Substitutions in a minibinder against an Alphaproteobacteria amidase

The target was an amidase from Alphaproteobacteria, or possibly one domain of it.

Target sequence: MFTPIKNTPPGLVALDATGKITDADYKDTFEPQLDAAVAAHSKARVLIRFGPEFDGYSAHAALDDAMLGMKHWSHFERLAVVTDVDWIEHGVRLFAPLIPAKVRIFPVGSLDEALAWAAA

Starting binder sequence: NNNNGGEQEAAREMIEVYQAVLLWLRFLIRRYQAEIRRLEAEGSAEAREEIRRDRGRIRYARAIMAIIRRLIARLRQ

In silico complex, binder last:
Amino acid sequence: MFTPIKNTPPGLVALDATGKITDADYKDTFEPQLDAAVAAHSKARVLIRFGPEFDGYSAHAALDDAMLGMKHWSHFERLAVVTDVDWIEHGVRLFAPLIPAKVRIFPVGSLDEALAWAAA
Amino acid sequence: NNNNGGEQEAAREMIEVYQAVLLWLRFLIRRYQAEIRRLEAEGSAEAREEIRRDRGRIRYARAIMAIIRRLIARLRQ
Repeated sequence: MFTPIKNTPPGLVALDATGKITDADYKDTFEPQLDAAVAAHSKARVLIRFGPEFDGYSAHAALDDAMLGMKHWSHFERLAVVTDVDWIEHGVRLFAPLIPAKVRIFPVGSLDEALAWAAA
Repeated sequence: NNNNGGEQEAAREMIEVYQAVLLWLRFLIRRYQAEIRRLEAEGSAEAREEIRRDRGRIRYARAIMAIIRRLIARLRQ
């Protein structure tokens, strides 16, 4: 599921990914918040944390992630990914050059630094 | 014994994910090509710099697509 991160600066979409992420998590939580941020600010500032309680994606969630990227391909301003999970880090580094946004990866221990960077 | 069935199902699911990524990369290429056409009509120095970045993004996307097509081919034997 996606849950809000405490002490999130205003204007930032900051979510903690816990358990196995499903298509419902994208449709019910992430997509509405991203849509609202884009409607309010033209571009979204986003932080997603993949911490120790993260347990992967369903196949449908991976497809929803791609669909969300197609819907909002130019609507990201900053994307912070907070994780120690190697395959997430490698995937983000592989696809980041395709997105016209500033993308950074932070270790799980640097959440406060990541929040400040994403909100700046 | 479900080992062969599980491995074949896992490979089929991975092929579906790779095919979705290929569709997404094709969509991005089309979007960047349209952006380049718009920027060419604008003609400013900033527009020319963005065209260079967009062309780089297209080349990079095509390189990723080539890798993914090889991965699909390996999974199909």

All structures and binding outcomes here came from computed predictions, not from measurement.

The first variant combined L25I and L28V in the binder's first helix, and predicted affinity rose sharply. I25 lay against target F95 as the leucine had, while V28 kept target W73 and added L98. Binder E13 and V17 also gained contact with target A59, and V17 with A62. The β-branched side chains may have let the helix settle closer, although neither substitution was tested alone. This became the running best.

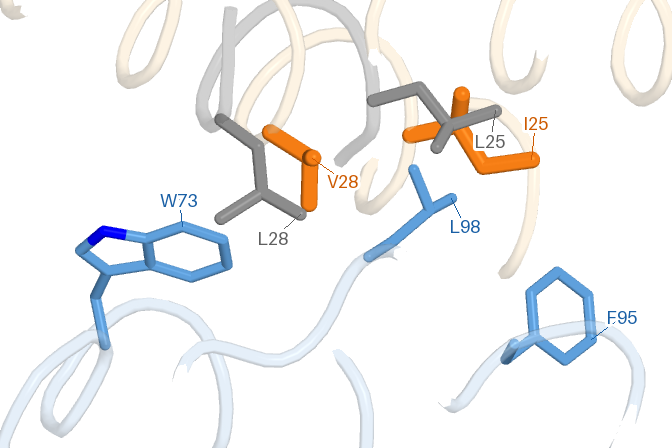
L25I and L28V near target W73, F95 and L98, with old side chains in gray, new ones in orange and target residues in blue. Only one of the repeated predictions is pictured each time, with dashes for its possible hydrogen bonds; the text follows the consensus of the predictions, so the two can differ.

Y60F, in the binder's second helix, was predicted to bind far worse. Y60 had rested against target L94, P97 and L98 and hydrogen-bonded to the L94 backbone, whereas the variant could not be placed with confidence. Phenylalanine lacks only the hydroxyl, so that hydrogen bond was probably an important anchor.

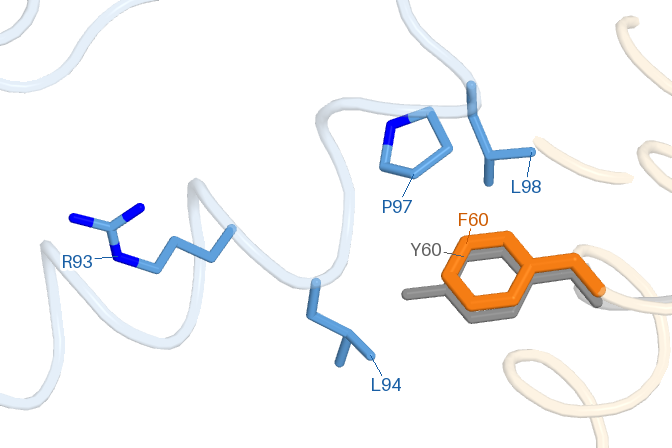
Y60F beside target R93, L94, P97 and L98.

With W24F in the first helix and Y60R in the second, the modelled interface deteriorated severely. Binder W24 had touched target A66, F95, L98 and I99, next to the patch held by binder Y60, and no reliable pose remained. A smaller ring and a flexible, charged side chain could both have suited this nonpolar surface poorly.

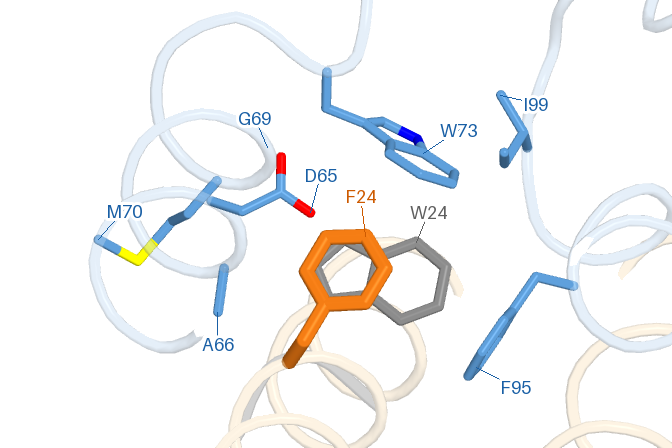
W24F among target residues including A66, M70, W73, F95 and I99.

W24F on its own reduced predicted binding. The phenylalanine kept target A66 and F95 but traded L98 and I99 for M67, M70 and W73. The pose shifted, separating binder E13 and E16 from target A59 and binder V17 from target A62. The larger indole seemed to hold the helix where its N-terminal end could also reach the target.

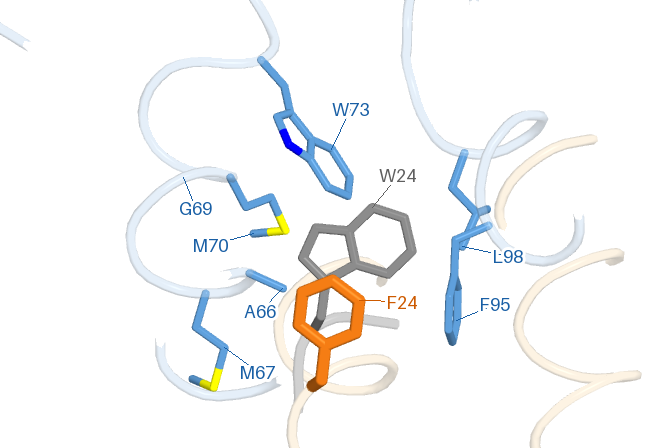
W24F with target A66, M67, M70, W73, F95 and L98.

E16F, early in the first helix, improved predicted binding. The glutamate had met only target A59, while the phenylalanine covered A59, H60 and L63. An aromatic ring can bury such a surface without the cost of stripping water from a carboxylate, which probably explained the gain. F16 joined I25 and V28 in the running best.

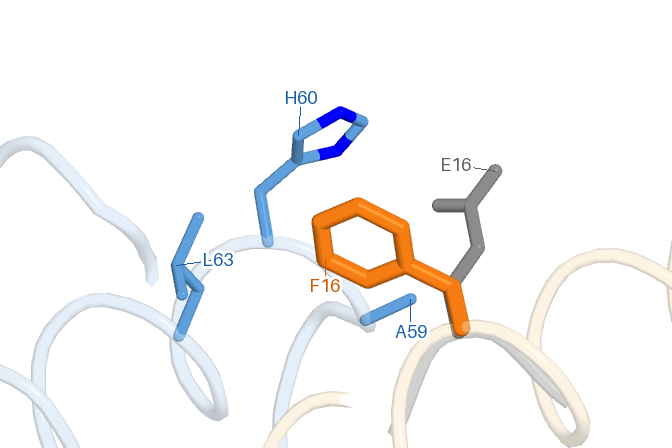
E16F next to target A59, H60 and L63.

When the first helix took F27W, predicted affinity fell steeply. Both rings contacted target M70 and W73, but neighbouring binder V28 lost target L98. The bulkier indole found no new partner and may have wedged the helix outward, though the contact change was modest for so large a drop.

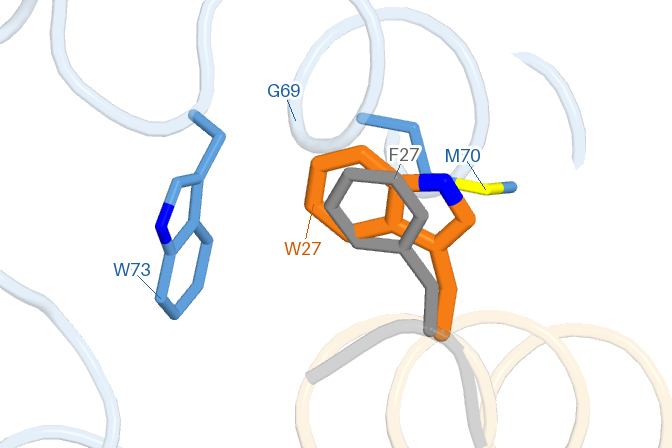
F27W alongside target G69, M70 and W73.

Pairing L23M with I25Q in the first helix greatly reduced predicted binding. Binder L23 had leaned on target M70 and binder I25 on target F95, but the variant's placement was too uncertain to read contacts from. A polar amide beside the target's phenyl ring was one plausible cause, and the more flexible methionine was another.

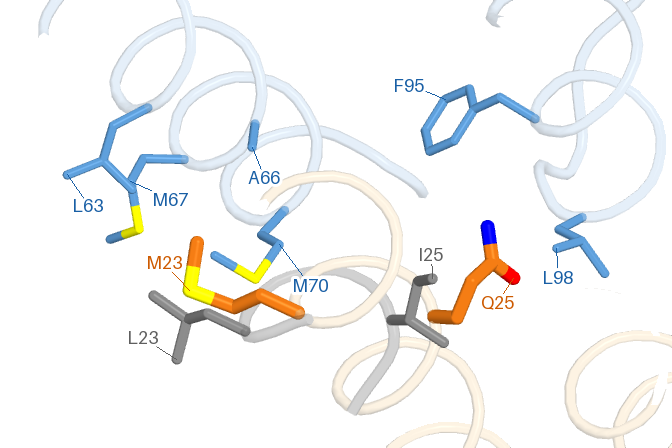
L23M and I25Q with target residues including L63, M70, F95 and L98.

A variant carrying F27N in the first helix and I64L in the second was predicted to bind much worse. N27 kept target M70 but lost W73, while L64 added target L98 to L94 and F95. Binder W24 gained contact with target M70, and binder R31 hydrogen-bonded to that residue's backbone, yet binder E13, A20 and L23 lost target A59, A62 and M70, respectively. The new contacts apparently could not make up for the lost packing.

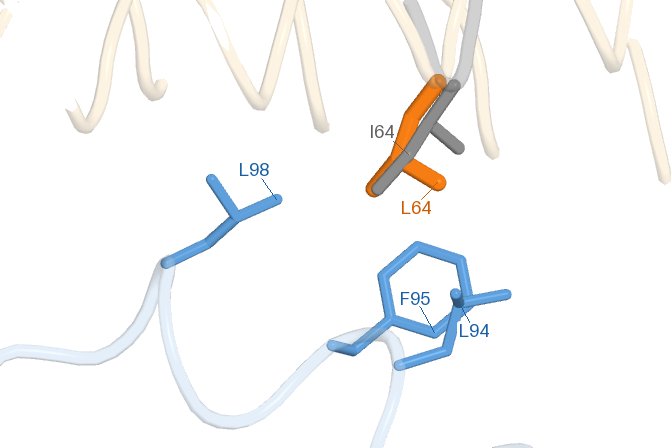
I64L near target L94, F95 and L98.

Y32N, late in the first helix, lowered predicted affinity. The tyrosine had lain against target W73 and hydrogen-bonded to the backbone of target L98, whereas the asparagine only grazed W73. Binder I25 and I64 also lost target F95. Asparagine can donate a hydrogen bond, but it was probably too short to make this one.

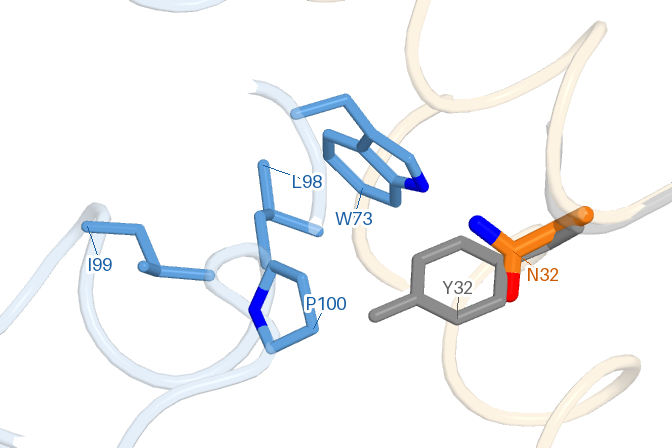
Y32N beside target W73, L98, I99 and P100.

The modelled interface deteriorated with W24F and R31F together in the first helix. F31 touched target W73 just as the arginine had. F24 again gave up target L98 and I99, this time for G69, M70 and W73, and binder I64 lost target F95. The resemblance to W24F alone suggested that a ring at position 31 did not compensate for the missing indole.

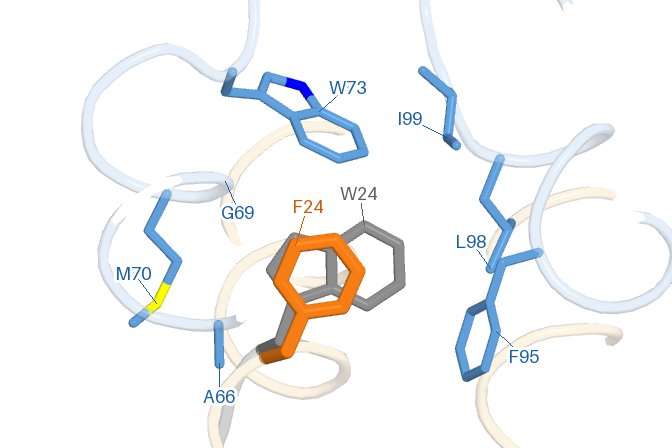
W24F amid target A66, G69, M70, W73, F95, L98 and I99.

F16T and Y32L, toward opposite ends of the first helix, sent predicted affinity far down. T16 retained target A59 but not H60 or L63, and L32 made no stable contact, forfeiting target W73 and the backbone hydrogen bond. Binder V17 also lost target A59, and binder W24 lost target F95. Removing both rings likely loosened the helix along its length.

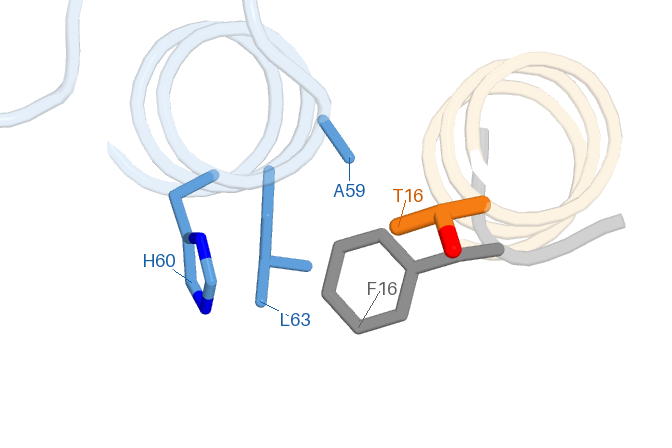
F16T by target A59, H60 and L63.

With I25L and R31Q in the first helix, the modelled interface improved. The restored leucine touched target F95 as the isoleucine had, and the glutamine took the arginine's place against target W73. These unchanged partners did not explain the gain, and neither substitution could be credited separately. Both were carried into the running best, alongside F16 and V28.

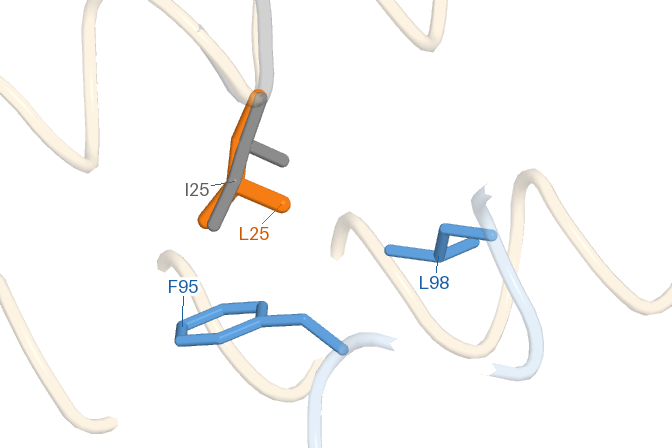
I25L with target F95 and L98.

Predicted binding was greatly reduced by V28A in the first helix plus Y60F in the second. Binder V28 had spanned target W73 and L98, binder Y60 had bonded to the target L94 backbone, and the variant had no dependable pose. Given the earlier Y60F result, the missing hydroxyl may have been enough, leaving the alanine's effect unknown.

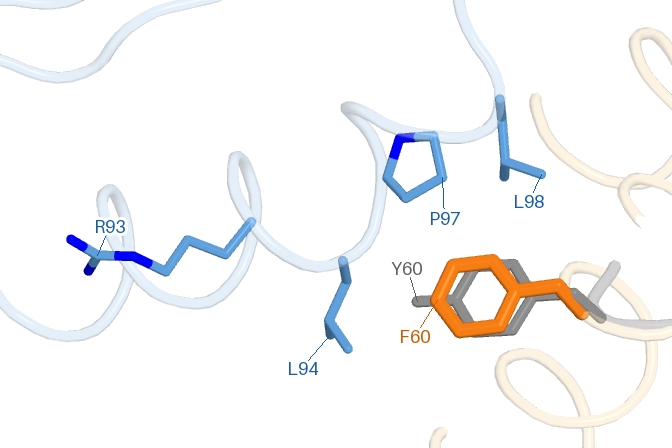
Y60F and nearby target R93, L94, P97 and L98.

The first-helix substitution L23R was predicted to bind far worse. The arginine exchanged leucine's contact with target M70 for a salt bridge to target D64, while binder E13 and A20 lost target A59 and A62, respectively. Surface salt bridges compete with water, and this one apparently offered less than the nonpolar packing it displaced.

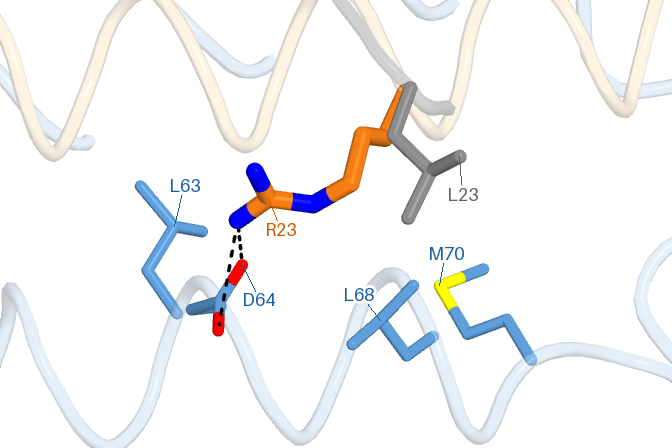
L23R near target L63, D64, L68 and M70.

When L25F and Y32H were combined in the first helix, predicted affinity fell sharply. Binder L25 had met target F95, and binder Y32 had touched target W73 and L98 while bonding to the L98 backbone. No trustworthy pose emerged. Histidine may have lacked tyrosine's reach, or phenylalanine may have crowded target F95.

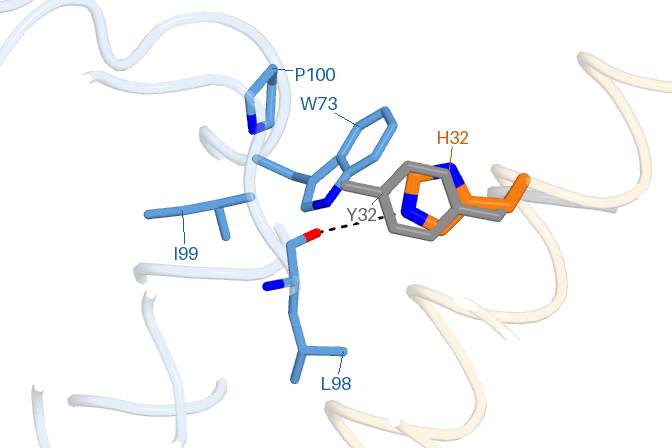
Y32H next to target W73, L98, I99 and P100.

V21A with L23R, both in the first helix, made the modelled interface deteriorate greatly. A21 did not maintain valine's contact with target F95, and R23 only brushed target L63 and M70, where leucine had sat against M70. Binder A20 again lost target A62. Since L23R alone had already been costly, the alanine's share was unclear.

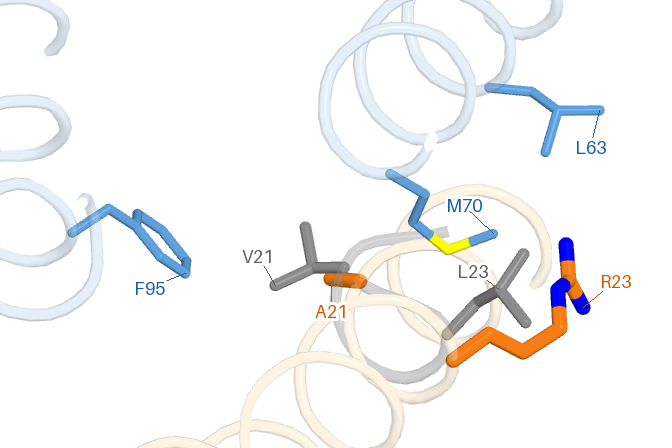
V21A and L23R with target L63, M70 and F95.

The best design overall differed from the start by E16F, L28V and R31Q, with position 25 back at leucine. It was predicted to bind far better than the start, and its interface was modelled with confidence.

Final binder sequence: NNNNGGEQEAAREMIFVYQAVLLWLRFVIRQYQAEIRRLEAEGSAEAREEIRRDRGRIRYARAIMAIIRRLIARLRQ

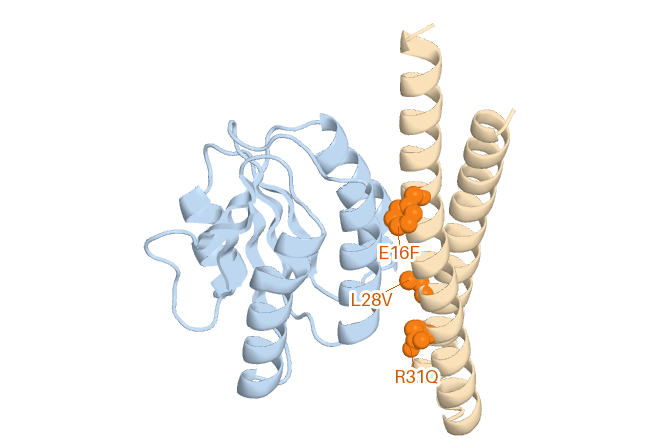
The final complex, with the target in pale blue, the binder in pale orange and side chains that differ from the start as orange spheres.

For this target, the predictions favored a mostly nonpolar binder face held by two tyrosines, with Y32 bonding to the backbone of target L98 and Y60 to that of target L94. They also favored particular rings along the first helix: F16 against target A59, H60 and L63, W24 against target A66, F95, L98 and I99, and F27 against target M70 and W73. Aliphatic side chains filled in around them, with binder L23 on target M70, binder V21, L25 and I64 on target F95, and binder V28 on target W73 and L98. Binder Q31 also met target W73, but it, like L25 and V28, was supported only by paired substitutions.

The predictions disfavored removing the hydroxyl at binder position 60, shortening position 32, shrinking the ring at 24, enlarging it at 27 and putting arginine at 23. New contacts, even a salt bridge, did not raise predicted affinity when packing elsewhere along the helix was lost.